Biochemist: The target is a bacterial PilZ domain-containing protein: MDKKRIAKRITAGYKAEITYEGITYHGVVENLSETGASITLVIQEKERDFIPGKALKLKFEIQPGETLDLNCTIKWSTKLPPHGLINGIGVVIIDPPWKESSNFL

The starting minibinder is: EEINTISDELFRPDIIYSFEKKEAIITQIYLVPGEPTKIETKKLKDVTEEEYKKALADAILKALNNRVDVHHRLNQ

In silico complex, binder last:
């Protein structure tokens, strides 16, 4: 049994769509784990604070033809220099579907 | 202290960019192992700061998407 490897984030590299407070953003899922994800998000029009504790919706294609639409809670957010056009966001995934389907069996 | 980066060149691995006097230059560098380096330069004239930032955001998103595509190709 590999205790730390079980919880280790998988470097997945998925194109992603984020909906936060009624606005849709585009980016990538950088890392995905059983309970969470880290996301790099491009901000095009309005600067927006991604506030820890608030909800967002994460949508991405995990396999060809298989799209996940996940409800998430923001754990952290950081704006990347120099222009602030990129946010790094860490989230917790609420009721992940792989937990119900036992995807890791 | 405020930093004005609009006219500054910021080297990221994938993107070099500048904006001055309503002219923007955005250069994207594609590094794929085992392939020649590909460089694309976009020059925009008579653009507002807002139009420049939108073009830069689009370039950044394109670079992120390309990184994902390369990752999947090389790890299959």
């Amino acid at each position: 049994m590999d205790k730390k490897r079980i919880a280790k984030r998988i470097t997945a590299g998925y194109k992603a769509e984020i909906t936060y407070e009624g606005i849709t953003y585009h980016g990538v899922v950088e890392n995905l784990s059983e309970t969470g994800a880290s996301i790099t998000l491009v901000i095009q029009e309005k600067e927006r604070d991604f506030i820890p504790g608030k909800a967002l919706k994460l949508k991405f294609e995990i396999q060809p033809g298989e799209t996940l639409d996940l409800n998430c809670t923001i754990k952290w957010s950081t704006k990347l220099p120099p222009h602030g056009l990129i946010n790094g966001i860490g989230v917790v995934i609420i009721d992940p579907p792989w937990k119900e389907s036992s995807n890791f069996l | 202290e405020e930093i004005n980066t609009i006219s500054d060149e910021l080297f990221r691995p994938d993107i070099i960019y500048s904006f001055e006097k309503k002219e923007a230059i955005i250069t994207q560098i594609y590094l794929v192992p085992g392939e020649p380096t590909k460089i694309e330069t976009k020059k925009l004239k008579d653009v507002t700061e807002e139009e420049y930032k939108k073009a830069l955001a689009d370039a950044i998103l394109k670079a992120l998407n390309n990184r994902v595509d390369v990752h999947h190709r090389l790890n299959q």

Structural biologist: All structures here are computed rather than measured, as is every verdict on whether binding rises, falls or holds.

Biochemist: The first candidate combines D58L, L64V and H72W. Binder D58 hydrogen-bonds to target Q44, L64 rests on target T40, and H72 hydrogen-bonds to the target's G13 backbone. Is predicted binding up, down or flat?

Structural biologist: Far down, with no reliable pose. Losing polar anchors or shortening the leucine could each be responsible.

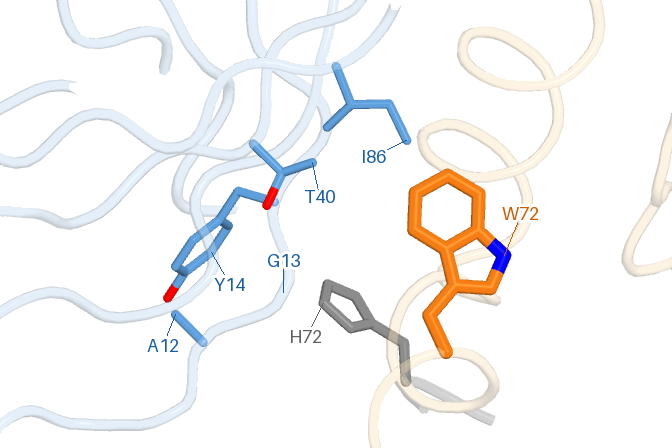
H72W on the earlier pose near target G13 and Y14, with the old side chain gray, the new orange and target residues blue. Here and below, any dashes link polar atoms that lie close in one sampled model; the text counts only contacts that most of the models share.

Biochemist: Binder K54 has no lasting target contact. Is K54S predicted to bind more strongly or more weakly?

Structural biologist: Neither; about equal. Serine makes no contact either, so the lysine's charge seems dispensable. The reference stays.

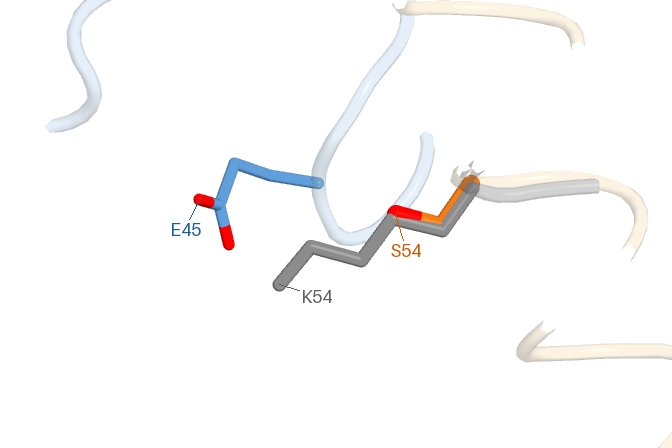
K54S near target E45.

Biochemist: Binder A57 lies against target Q44, and L61 against target H26 and V42. With A57N and L61I, should we expect improvement?

Structural biologist: No, expect a steep decline, with no dependable pose. A larger polar group at 57 or branching near the backbone at 61 may spoil the fit.

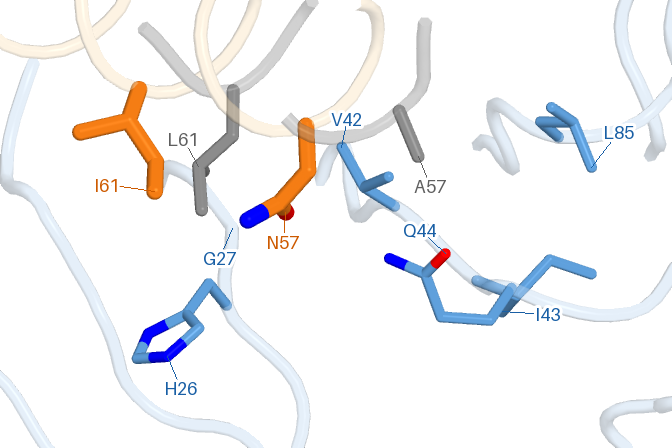
A57N and L61I near target H26, V42 and Q44.

Biochemist: Binder V68 nestles among target G13, Y14, K15 and V28. Does V68I strengthen the modelled hold?

Structural biologist: No, it weakens, and the placement becomes uncertain. The site probably lacks room for an extra carbon.

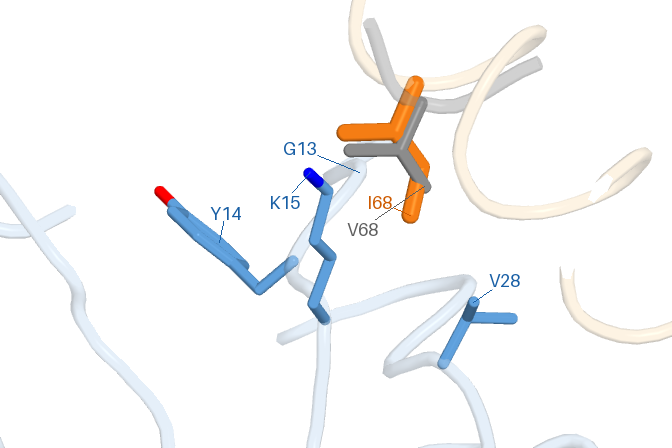
V68I among target G13, Y14, K15 and V28.

Biochemist: Binder N65 leans on target K15, and H72 bonds to the target's G13 backbone. Where does predicted binding go after N65D and H72L?

Structural biologist: Sharply down, without a convincing pose. Leucine cannot make histidine's hydrogen bond, though the aspartate may share the blame.

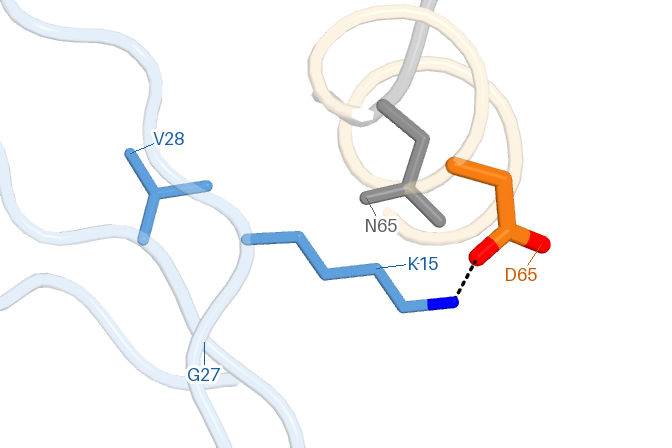
N65D near target K15 and V28.

Biochemist: Neither N4 nor K54 of the binder steadily touches the target. With N4L and K54L, is computed binding stronger or weaker?

Structural biologist: Stronger, and this becomes the reference. The pose shifts, L4 grazes target P82 and H83, and L54 meets target Q44. Added nonpolar contact from either may help.

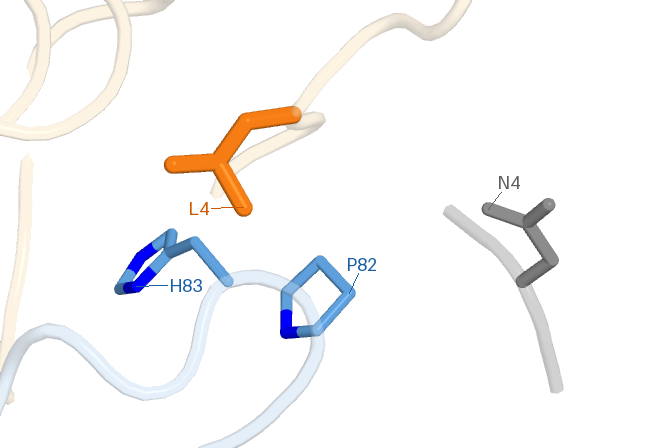
N4L near target P82 and H83, with the old binder laid onto the new pose.

Biochemist: Binder Y17 brushes target P82 and H83, while R67 forms a salt bridge with target E30. Should we expect gains from Y17K and R67K?

Structural biologist: No, expect a large decline and no trustworthy pose. Lysine keeps arginine's charge but not its forked hydrogen-bonding group, and cannot mimic tyrosine's ring. Either loss could matter.

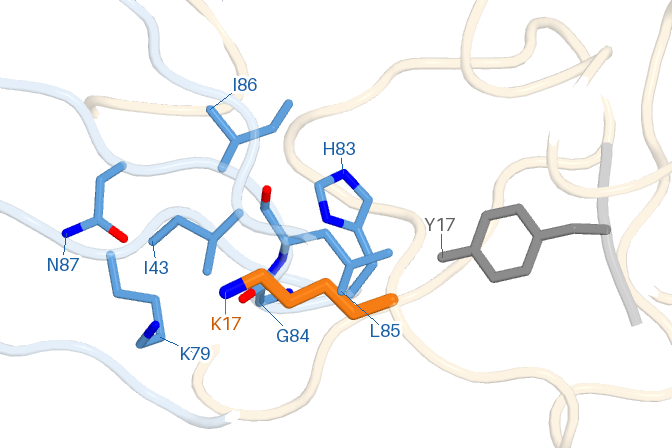
Y17K on the earlier pose near target H83, L85 and I86.

Biochemist: Binder loop residue D46 has no steady partner, L54 touches target Q44, and N65 touches target K15. Do D46N, L54D and N65Y tighten the predicted grip?

Structural biologist: Yes, and all three carry forward. N46 stays free, D54 only skims target Q44, and Y65 lies against target K15 and V28. The ring's broader coverage is a plausible but unisolated cause, and leucine at 54 looks inessential.

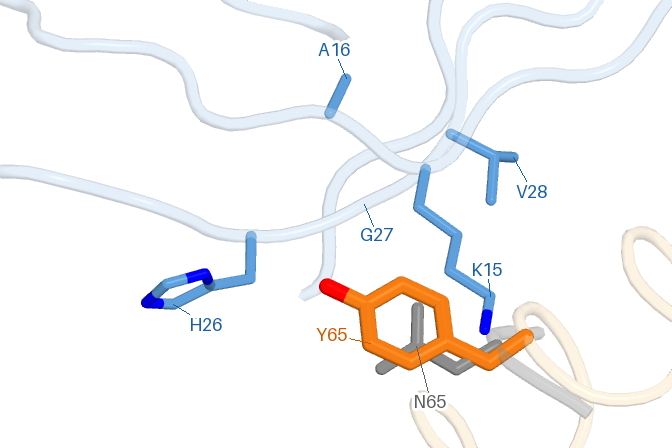
N65Y beside target K15 and V28.

Biochemist: D8, in the binder's first strand, makes no stable target contact. Up, down or flat for modelled binding after D8G?

Structural biologist: Down. Glycine makes none either, but the pose moves and binder H71 leaves target A12. Perhaps aspartate supports the binder's own structure.

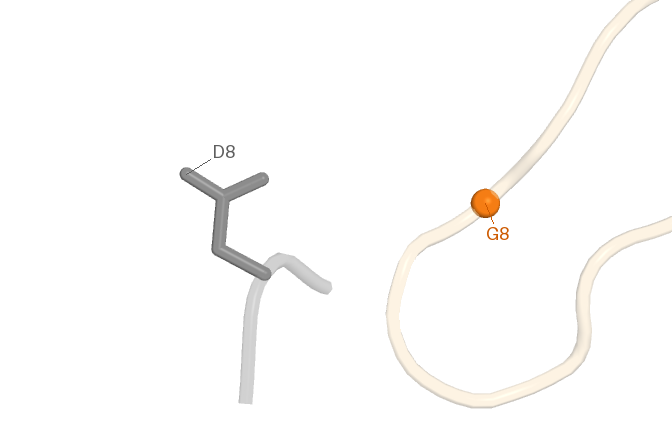
D8G, with the old binder laid onto the new pose.

Biochemist: Next come D8E, at that same noncontacting position, and I60M, where the binder's isoleucine sits on target L85 and I86. Stronger or weaker in the predictions?

Structural biologist: Weaker. E8 stays unengaged, while M60 keeps target I86 but trades L85 for P82. Again the pose shifts and binder H71 loses target A12. That echo of D8G cautions against blaming methionine alone.

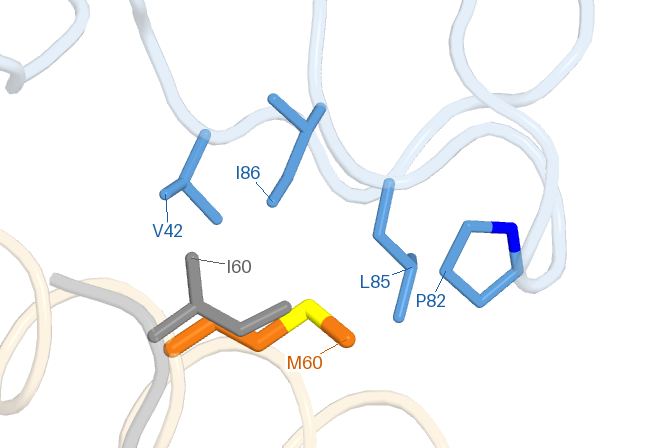
I60M near target P82, L85 and I86.

Biochemist: Q28, in the binder's third strand, has no regular target contact. Should we expect Q28V to improve things?

Structural biologist: Yes, improvement is expected, making this the reference. The valine doesn't engage the target, so contacts offer no explanation. Its preference for strands might steady the binder's sheet.

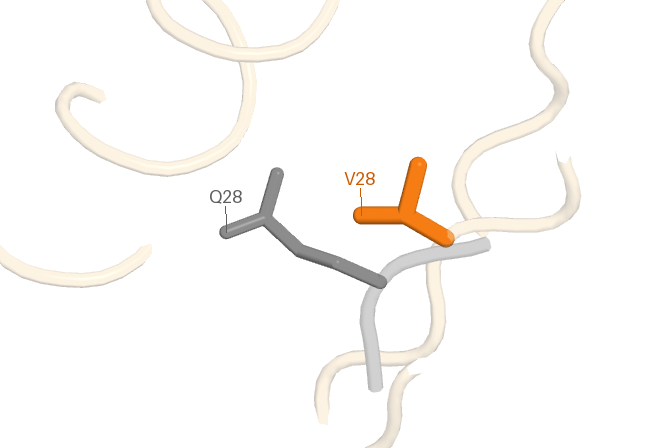
Q28V in the binder.

Biochemist: Binder D58 now only grazes target Q44, and D69 forms a salt bridge with target K15. Do D58T and D69R strengthen the computed hold?

Structural biologist: No, it gets much weaker, and neither new residue keeps a partner. The pose shifts: binder H71 reaches target T11, but binder L4 and Y17 leave target P82, and binder Y52 loses its hydrogen bond to target H83. Repulsion between arginine and target K15 is a likely contributor.

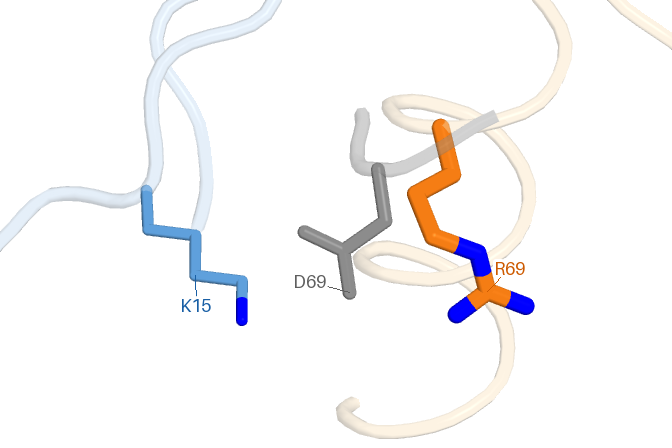
D69R near target K15.

Biochemist: I25, also in the binder's third strand, lacks steady target contact. Which way does predicted binding move with I25T?

Structural biologist: Down. Threonine makes no contact either, yet binder L4 loses target P82, and binder Y52 and K53 stop resting on target H83. A smaller, more polar residue may loosen the fold that positions them.

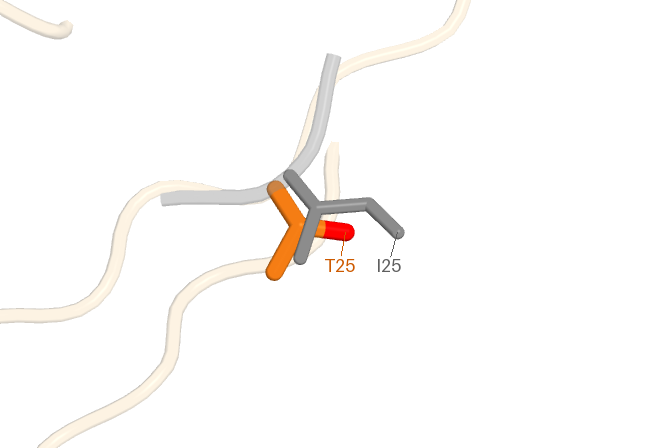
I25T in the binder.

Biochemist: P13, in the binder's second strand, has no persistent target contact. Is P13A modelled as stronger or weaker?

Structural biologist: Stronger, so it joins the reference. Contacts don't explain this: alanine makes none, and binder L4 slips off target P82. Restoring the backbone NH that proline lacks may suit the strand.

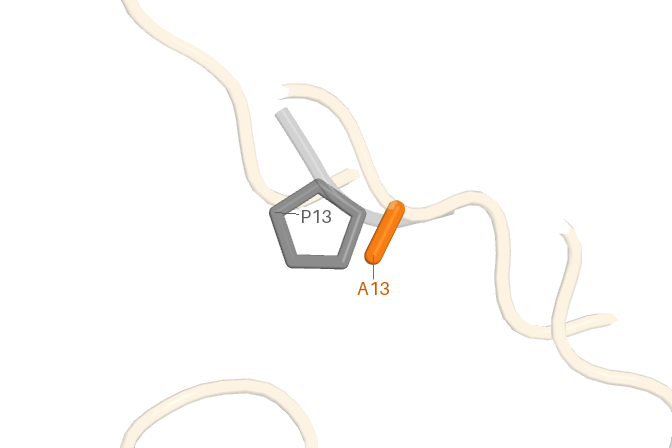
P13A in the binder.

Biochemist: Binder V68 still sits among target G13, Y14, K15 and V28. Should we expect improvement from V68P?

Structural biologist: No, expect a severe decline. Proline loses those contacts, probably by distorting the helix. In the shifted pose, binder V70 meets target G13, while binder Y17 and Y52 part from target P82 and H83, respectively.

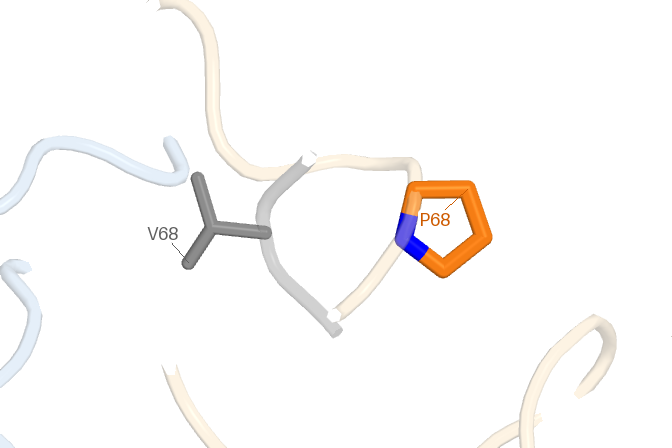
V68P, with the old binder laid onto the new pose.

Biochemist: Binder K53 rests on target H83, and A57 on target Q44 and L85. Do K53R and A57Y strengthen predicted binding?

Structural biologist: No, it weakens greatly. R53 loses contact, and Y57 covers target V42, I43 and Q44. Binder L4, D54 and I60 gain contacts with target I86, Q44 and V42, respectively, but binder Y52 loses target H83 and binder L56 loses target P82. The bulky ring may pry the helix from that loop, though arginine could contribute.

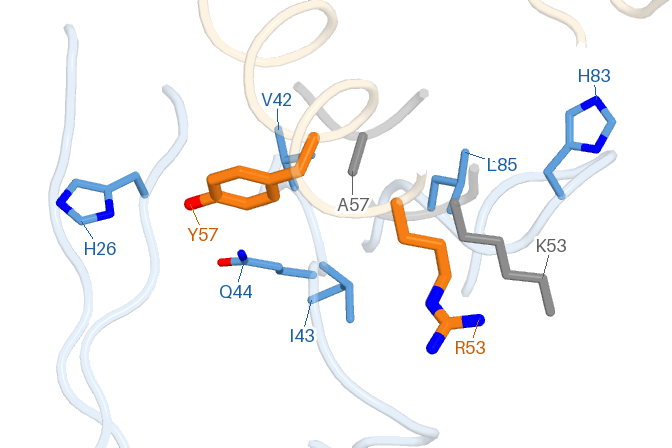
A57Y and K53R near target V42, I43, Q44 and H83.

Biochemist: Which design comes out best overall?

Structural biologist: The one carrying N4L, P13A, Q28V, D46N, L54D and N65Y. It has a confidently modelled interface and is predicted to bind far better than the start: EEILTISDELFRADIIYSFEKKEAIITVIYLVPGEPTKIETKKLKNVTEEEYKDALADAILKALYNRVDVHHRLNQ

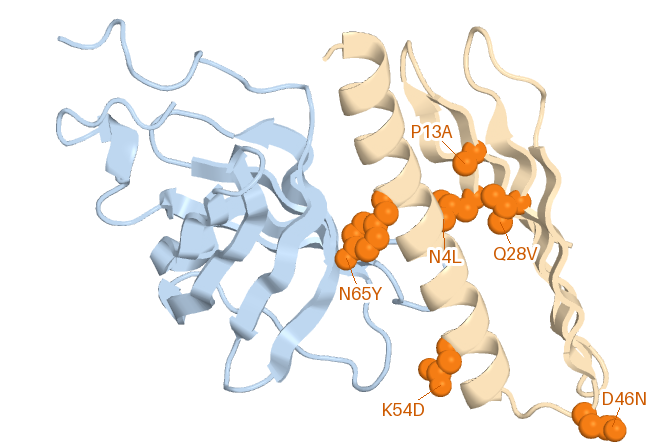
The final complex, target pale blue and binder pale orange, with side chains that differ from the start as orange spheres.

Biochemist: What does this target want from a binder?

Structural biologist: The predictions favor a helix laid across its strands and neighboring loops. Nonpolar binder residues carry the middle: L56 and I60 against target P82, L85 and I86, L61 against target H26 and V42, and L64 against target V28. Binder 68 suits a compact valine, 57 apparently a small side chain, and 65 an aromatic ring over target K15 and V28.

Around these, the models favor complementary polar groups: binder R67 for target E30, D69 for target K15, D58 for target Q44, and H72 for the target's G13 backbone. Binder Y17, Y52 and K53 hold the target's P82–H83 loop, and binder H71 covers target A12. Many of these positions change only in combination, or never, so their individual needs remain inferences.

Away from the interface, the predictions favor binder V28 and A13, and retaining D8 and I25. They argue against isoleucine or proline at binder 68 and, less certainly, against bulk at 57, positive charge facing target K15, or stripping away the polar anchors.